Scientist: The target is an ABM domain-containing protein from Rhodobacterales.

Target sequence: MHALFFEMRPKPGHLDHYFDHVARLRPVLDRHRGLVFLERYGSLSDPDLLLSHQLWDSEEAIAGWRADAQHRRSQTAGRTVHFADYRIRVGERIWHRAPGTATTESRADVAASRSCVLALYGTRPLTDGGLSAFESFTRKGRYISLGAFETPSRAHDVIARGELIGVDEMALYGIHRDYGQFDRSEAPD

Starting minibinder: MNFRRFSFFEDFSEETIEKLFKAFKESYESENLSGFIKRIREEFPGLSERQLIKILFTFMHFFENEN

Folding the sequences together gives this model.
């Protein structure tokens, strides 16, 4: 299982252009196989920050999708960007806990040298331990709480420290790509 | 479609919501959500940007899962 975390802030006054671009990209997205999950969230701490969260069955599918999306954006708007800022992180699930599933999908020490994202899904926003909370636009009372950590061990310390009230699913992603509008060194070709 | 799961729609009739969703679908299929956004801002001038985003993603979700 591979995750995409797309954080973005539309430019002031560009919301209509942003949504027109989203509509143009839907047929492009539909050509890519392996999409398992797509949900959109709004940040609770930053009213301008949006999150598109996706799960895919392969990293190659994510890379192909993101390369096509970037090419389409360049063709339609020239090099004009409708975001004030964006960040894309792509990672492989290295640890997982959910009701009715086996714990731990892969060894945390395999990703011990890479940064990771902890994702906590549930009915309450969590902000302790370096977490940022987002509320689902499409599922009332659903939240994702995200934390970026230098190692999987740091993320597990947050999990172990306390009762994570309202959390019904947890996943840890070892990050393979981390890029934004102005730093594209890790972007797919 | 149960739009009443979303707080914005709690105060609207089902007829109003369905009319807005029909207009949304036409604009989405023609790749012109800017036209729909302009209409919504004119009909609901007190609408916040966050509320507008909620409407758009809610309607996109329902349209994408309809057929």
């Amino acid at each position: 299982m591979h995750a995409l975390f797309f954080e973005m802030r539309p430019k002031p006054g560009h919301l209509d252009h942003y949504f027109d671009h989203v509509a143009r990209l839907r047929p492009v997205l539909d050509r890519h196989r392996g999409l398992v999950f797509l949900e959109r969230y709004g940040s609770l701490s930053d009213p301008d920050l949006l999150l598109s969260h996706q799960l895919w069955d392969s990293e190659e599918a994510i890379a192909g999708w993101r390369a096509d999306a970037q090419h389409r954006r360049s063709q339609t708007a020239g090099r004009t960007v409708h975001f004030a800022d964006y960040r894309i992180r792509v990672g492989e699930r290295i640890w997982h806990r959910a009701p009715g599933t086996a714990t731990t999908e892969s060894r945390a020490d395999v990703a011990a040298s890479r940064s990771c994202v902890l994702a906590l899904y549930g009915t309450r926003p969590l902000t302790d331990g370096g977490l940022s909370a987002f509320e689902s636009f499409t599922r009332k009372g659903r939240y994702i709480s995200l934390g970026a950590f230098e190692t999987p061990s740091r993320a597990h310390d947050v999990i172990a420290r306390g009762e994570l009230i309202g959390v019904d699913e947890m996943a840890l992603y070892g990050i393979h790509r981390d890029y934004g509008q102005f730093d594209r060194s890790e972007a797919p070709d | 479609m149960n739009f009443r799961r979303f707080s914005f729609f709690e105060d609207f009739s089902e007829e109003t919501i369905e009319k807005l969703f029909k207009a949304f679908k036409e604009s989405y299929e023609s790749e012109n959500l800017s036209g729909f956004i302009k209409r919504i801002r004119e009909e609901f001038p007190g609408l916040s940007e966050r509320q507008l985003i909620k409407i758009l993603f809610t309607f996109m979700h329902f349209f994408e899962n309809e057929n």

Colleague: All structures and binding outcomes here are computed, not measured.

Scientist: The first round makes E31I+H61D in the binder. What happens?

Colleague: Computed binding goes up sharply, and both replacements are kept. In a loop, E31 touched the target's R24, while I31 also reaches A23, a small nonpolar surface that plausibly suits isoleucine. D61, in helix 3, meets the target's T138 as histidine did. The binder's Y28 and F63 gain contact with the target's R26, though E64 loses its salt bridge there. Neither replacement can be credited alone.

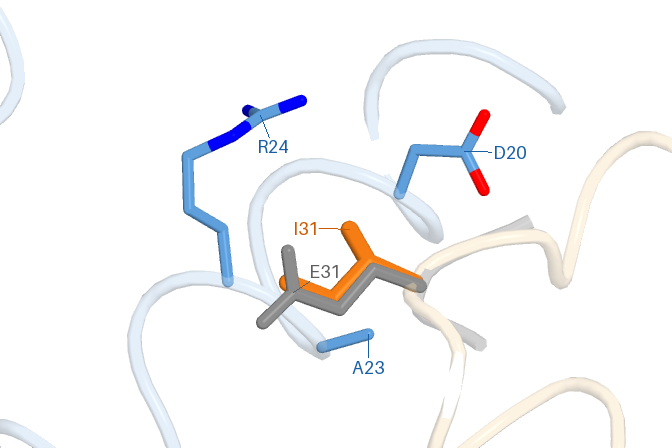
E31I near the target's D20, A23 and R24, with the old side chain gray, the new one orange and target residues blue. Each close-up shows one of several predicted models, with close polar atoms joined by dashes; the text counts only contacts that most of the models share.

Scientist: What does R5Q+M60I+E64D add?

Colleague: Computed binding goes up again, making this the best design so far. In helix 3, D64 forms a salt bridge with the target's R26, which E64 was only grazing. I60 holds the target's F19 but gives up V22, and loop residue Q5 loses arginine's faint contact with the target's K140. The charge pair may help, but it isn't tested separately.

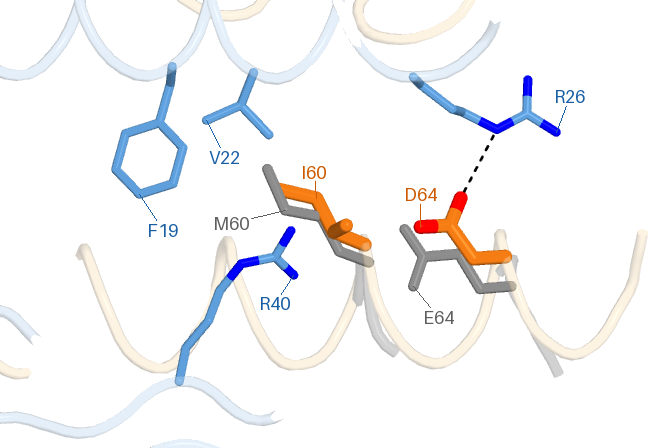
M60I and E64D with the target's F19, V22, R26 and R40.

Scientist: And Y28W+S34G+I53V?

Colleague: Computed binding goes down, so all three are dropped. In helix 1, W28 adds the target's V22 to tyrosine's contacts with A23 and R26, but the binder's I31 and L33 lose A23. In helix 2, G34 loses serine's contact with the target's D16 and its side-chain hydrogen bond to D20. V53 keeps isoleucine's partners. Crowding or the lost bond could be responsible.

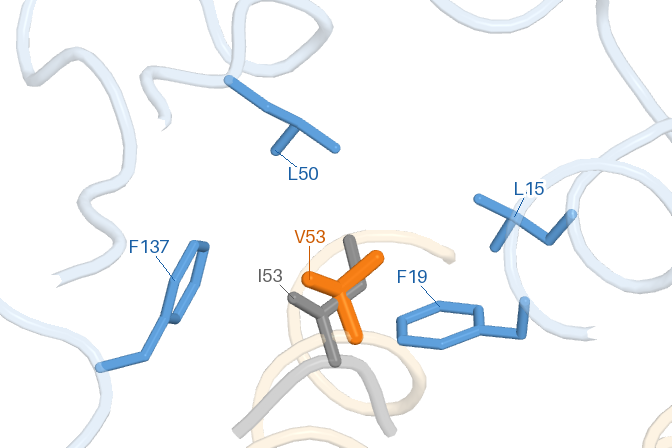
I53V among the target's L15, F19, L50 and F137.

Scientist: What about I53V by itself?

Colleague: Computed binding holds steady, and I53 stays. This time the smaller helix 3 side chain misses the target's L50, but it still sits against L15, F19 and F137. That greasy patch seems to accept either residue, which points to the other replacements for the previous decline.

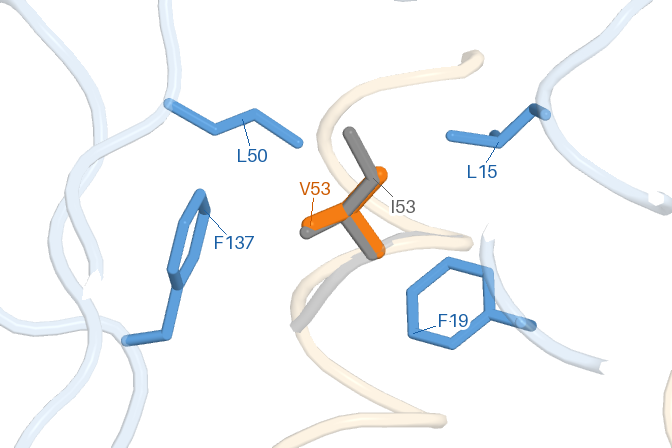
I53V alone, beside the target's L15, F19, L50 and F137.

Scientist: How does F57D fare?

Colleague: Computed binding goes down steeply, so F57 remains. From helix 3, its ring lies against the target's Y18, F19, R40 and F137. Aspartate gains a salt bridge to R40 but loses Y18 and F19. A charge pair apparently can't make up for the ring in such aromatic surroundings.

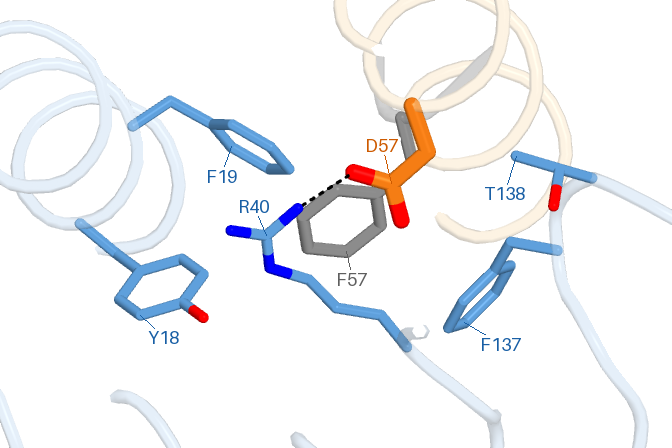
F57D with the target's Y18, F19, R40, F137 and T138.

Scientist: Next is R41L+D61S.

Colleague: There is no real change in computed binding, and neither is adopted. R41, in helix 2, only brushed the target's L15, and leucine finds no lasting partner. S61 touches the target's T138 just as aspartate did, suggesting that this contact needs no charge.

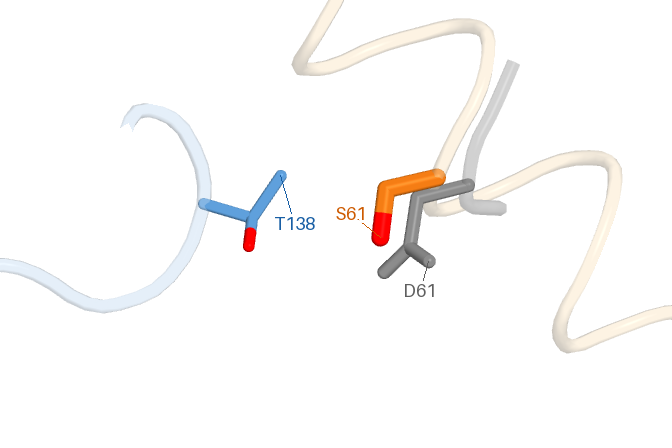
D61S next to the target's T138.

Scientist: Does N65K change anything?

Colleague: Computed binding stays level, so N65 is retained. Neither side chain at this helix 3 position makes sustained contact with the target, so the new positive charge presumably has nothing to act on.

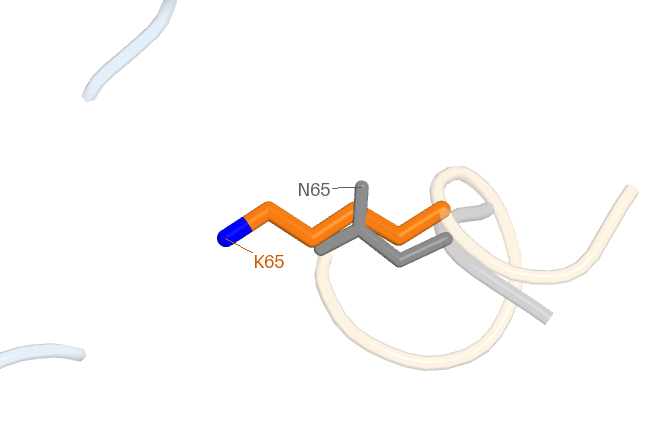
N65K, with no target residue near enough to draw.

Scientist: And L33M?

Colleague: It leaves computed binding about the same and isn't kept. In helix 2, methionine preserves leucine's contact with the target's F19 and the backbone hydrogen bond to D20, while leaning on D20 instead of A23. The binder's S34 loses its hydrogen bonds to D20, and I37 slips off F19, with no evident net cost.

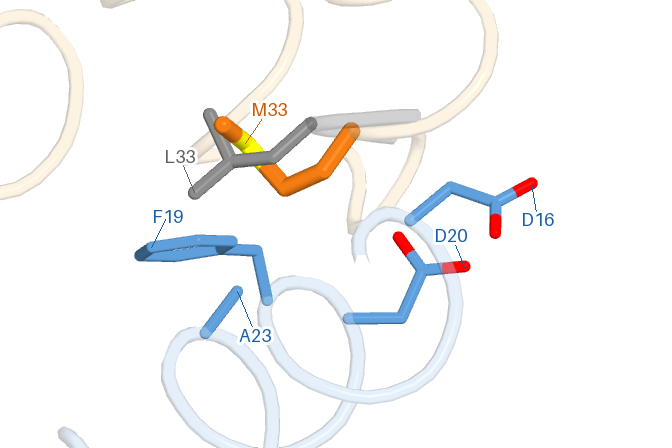
L33M with the target's D16, F19, D20 and A23.

Scientist: What comes of F57V+I60V?

Colleague: Computed binding goes down, and the pair is discarded. V57 still touches the target's F19, R40 and F137 but no longer reaches Y18. V60 keeps F19 and adds V22. Both side chains shrink, so looser packing is a likely cause, though their effects can't be separated.

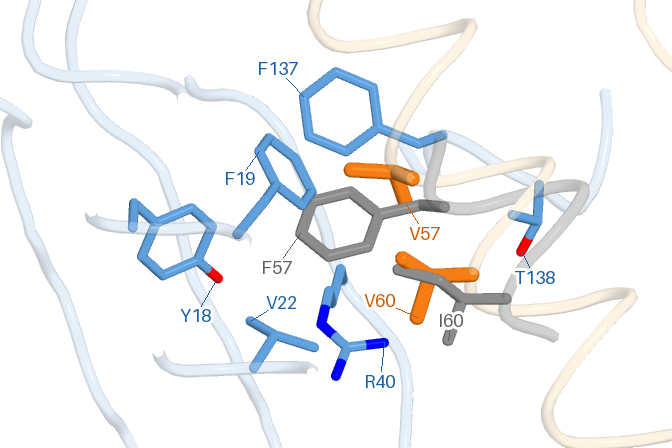
F57V and I60V with the target's Y18, F19, V22, R40, F137 and T138.

Scientist: What does Y28W do alone?

Colleague: Computed binding goes down, so tyrosine stays. Tryptophan again adds the target's V22 to A23 and R26, but the binder's L33 loses A23 and its F63 loses R26. The larger ring seems to gain contact at its neighbors' expense.

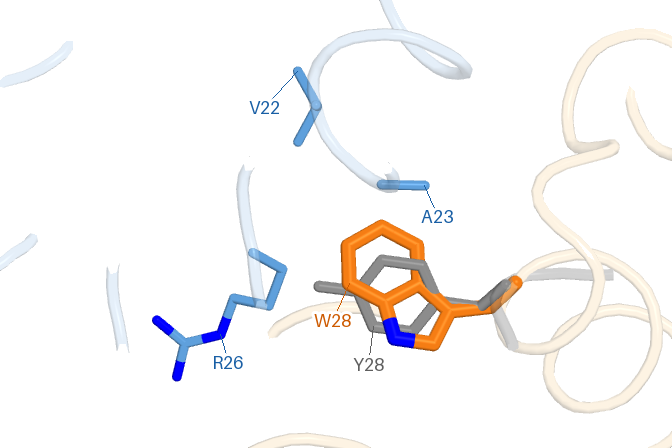
Y28W against the target's V22, A23 and R26.

Scientist: How about L33M+E49D?

Colleague: Computed binding is essentially unchanged, and neither carries forward. M33 again trades the target's A23 for D20, and the binder's S34 loses a hydrogen bond to D20. In helix 3, D49 touches the target's L15 as glutamate did, while avoiding a close approach to the like-charged D48 of the target. That relief brings no visible gain in this combination.

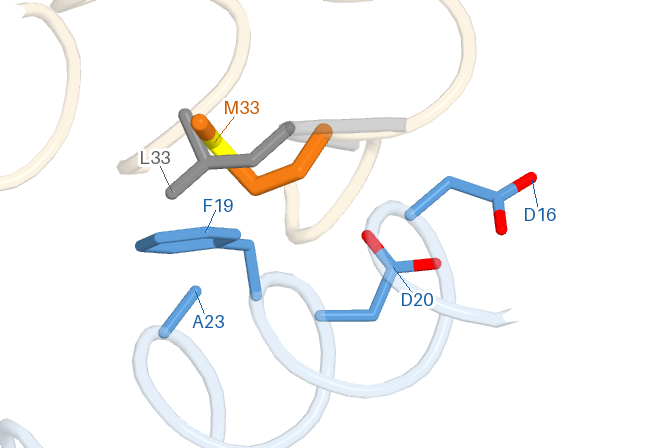
L33M beside the target's D16, F19, D20 and A23.

Scientist: And I31K+L56Y?

Colleague: Computed binding goes down a long way, and both are rejected. I31 rested on the target's A23 and R24, and L56, in helix 3, on F19. The altered binder can't be placed reliably, so its contacts are unknown. Lysine might be repelled by R24, or tyrosine might be too bulky beside F19, but these are guesses.

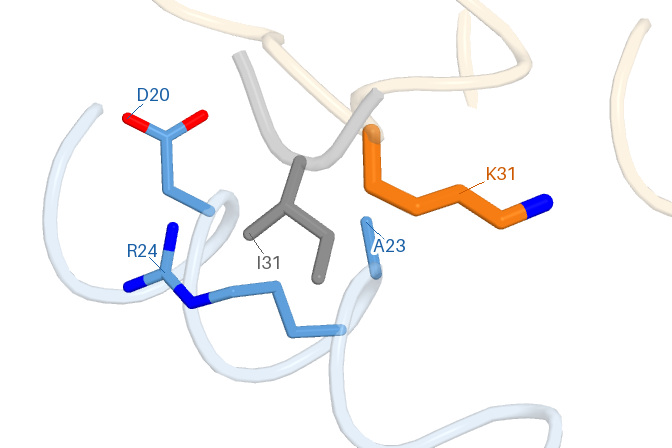
I31K with the target's D20, A23 and R24.

Scientist: What follows from T58I?

Colleague: Computed binding goes up, and this becomes the best design so far. In helix 3, threonine was only skimming the target's F137 and T138, whereas isoleucine settles against T138. The binder's Q5 also gains a backbone hydrogen bond to the target's K140. The larger nonpolar side chain probably fits this target loop more snugly.

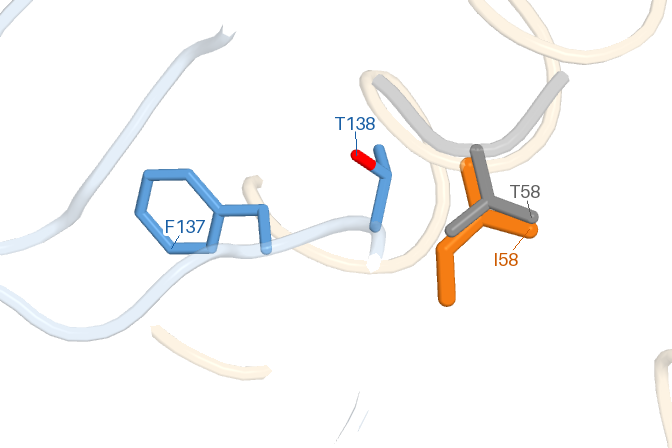
T58I beside the target's F137 and T138.

Scientist: Then F6Y+R50A+I60V?

Colleague: Computed binding goes down heavily, so none is kept. R50, in helix 3, lay against the target's G42 and F137 and hydrogen-bonded to the backbone of S43 and P47. Alanine loses all of that. Loop residue Y6 gains a hydrogen bond to the target's T138 backbone but loses K140, and V60 shifts from the target's F19 to V22. Removing arginine is the leading suspect, though it isn't isolated.

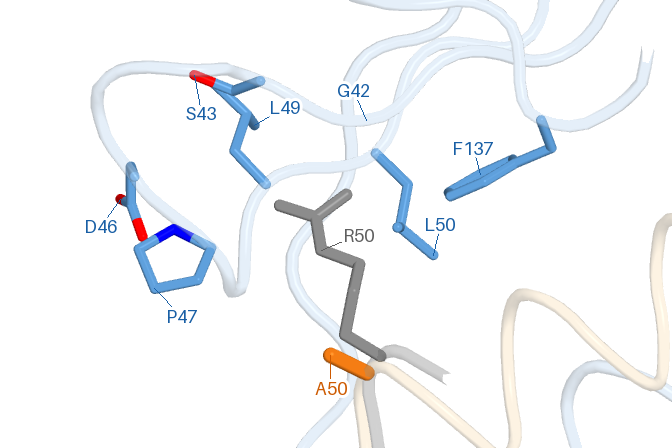
R50A with the target's G42, S43, D46, P47, L49, L50 and F137.

Scientist: And Y28W, now with I58 present?

Colleague: Once more computed binding goes down, and Y28 stays. W28 picks up the target's V22, but the binder's L33, F57 and F63 lose A23, Y18 and R26, respectively. Extra hydrogen bonds from the binder's R50 to the target backbone evidently don't compensate.

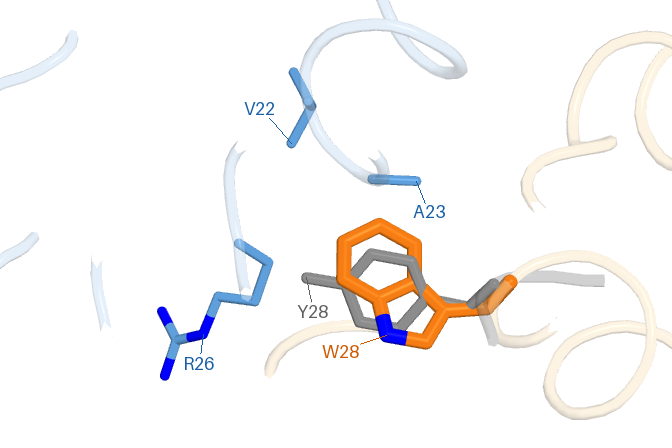
Y28W with the target's V22, A23 and R26.

Scientist: Which design is best overall?

Colleague: The one carrying R5Q+E31I+T58I+M60I+H61D+E64D. Its computed binding is far above the starting design's, and its interface is confidently predicted.

Final sequence: MNFRQFSFFEDFSEETIEKLFKAFKESYESINLSGFIKRIREEFPGLSERQLIKILFIFIDFFDNEN

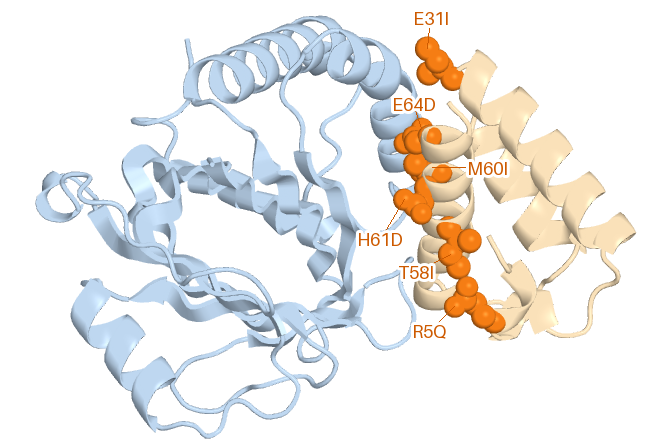
The final complex, with the target pale blue, the binder pale orange and the changed side chains as orange spheres.

Scientist: So what does this target want from a binder?

Colleague: The predictions favor nonpolar coverage of the target's L15, Y18, F19 and F137. The binder supplies it with an aromatic ring at 57, isoleucine or valine at 53, leucine or methionine at 33, and I37, L56 and I60. They also favor isoleucine at 58 against the target's T138 and, on evidence from combined replacements, isoleucine at 31 by A23 and R24.

Arginine at binder position 50 appears valuable for hydrogen bonding to the target's backbone, and Y28 suits the target's A23 and R26. The binder's 41, 61 and 65 look tolerant of the changes tried.

The predictions argue against aspartate at 57, tryptophan at 28, shrinking 57 and 60 together, and pairing K31 with Y56. An added contact seems worth little when it displaces the packing already there.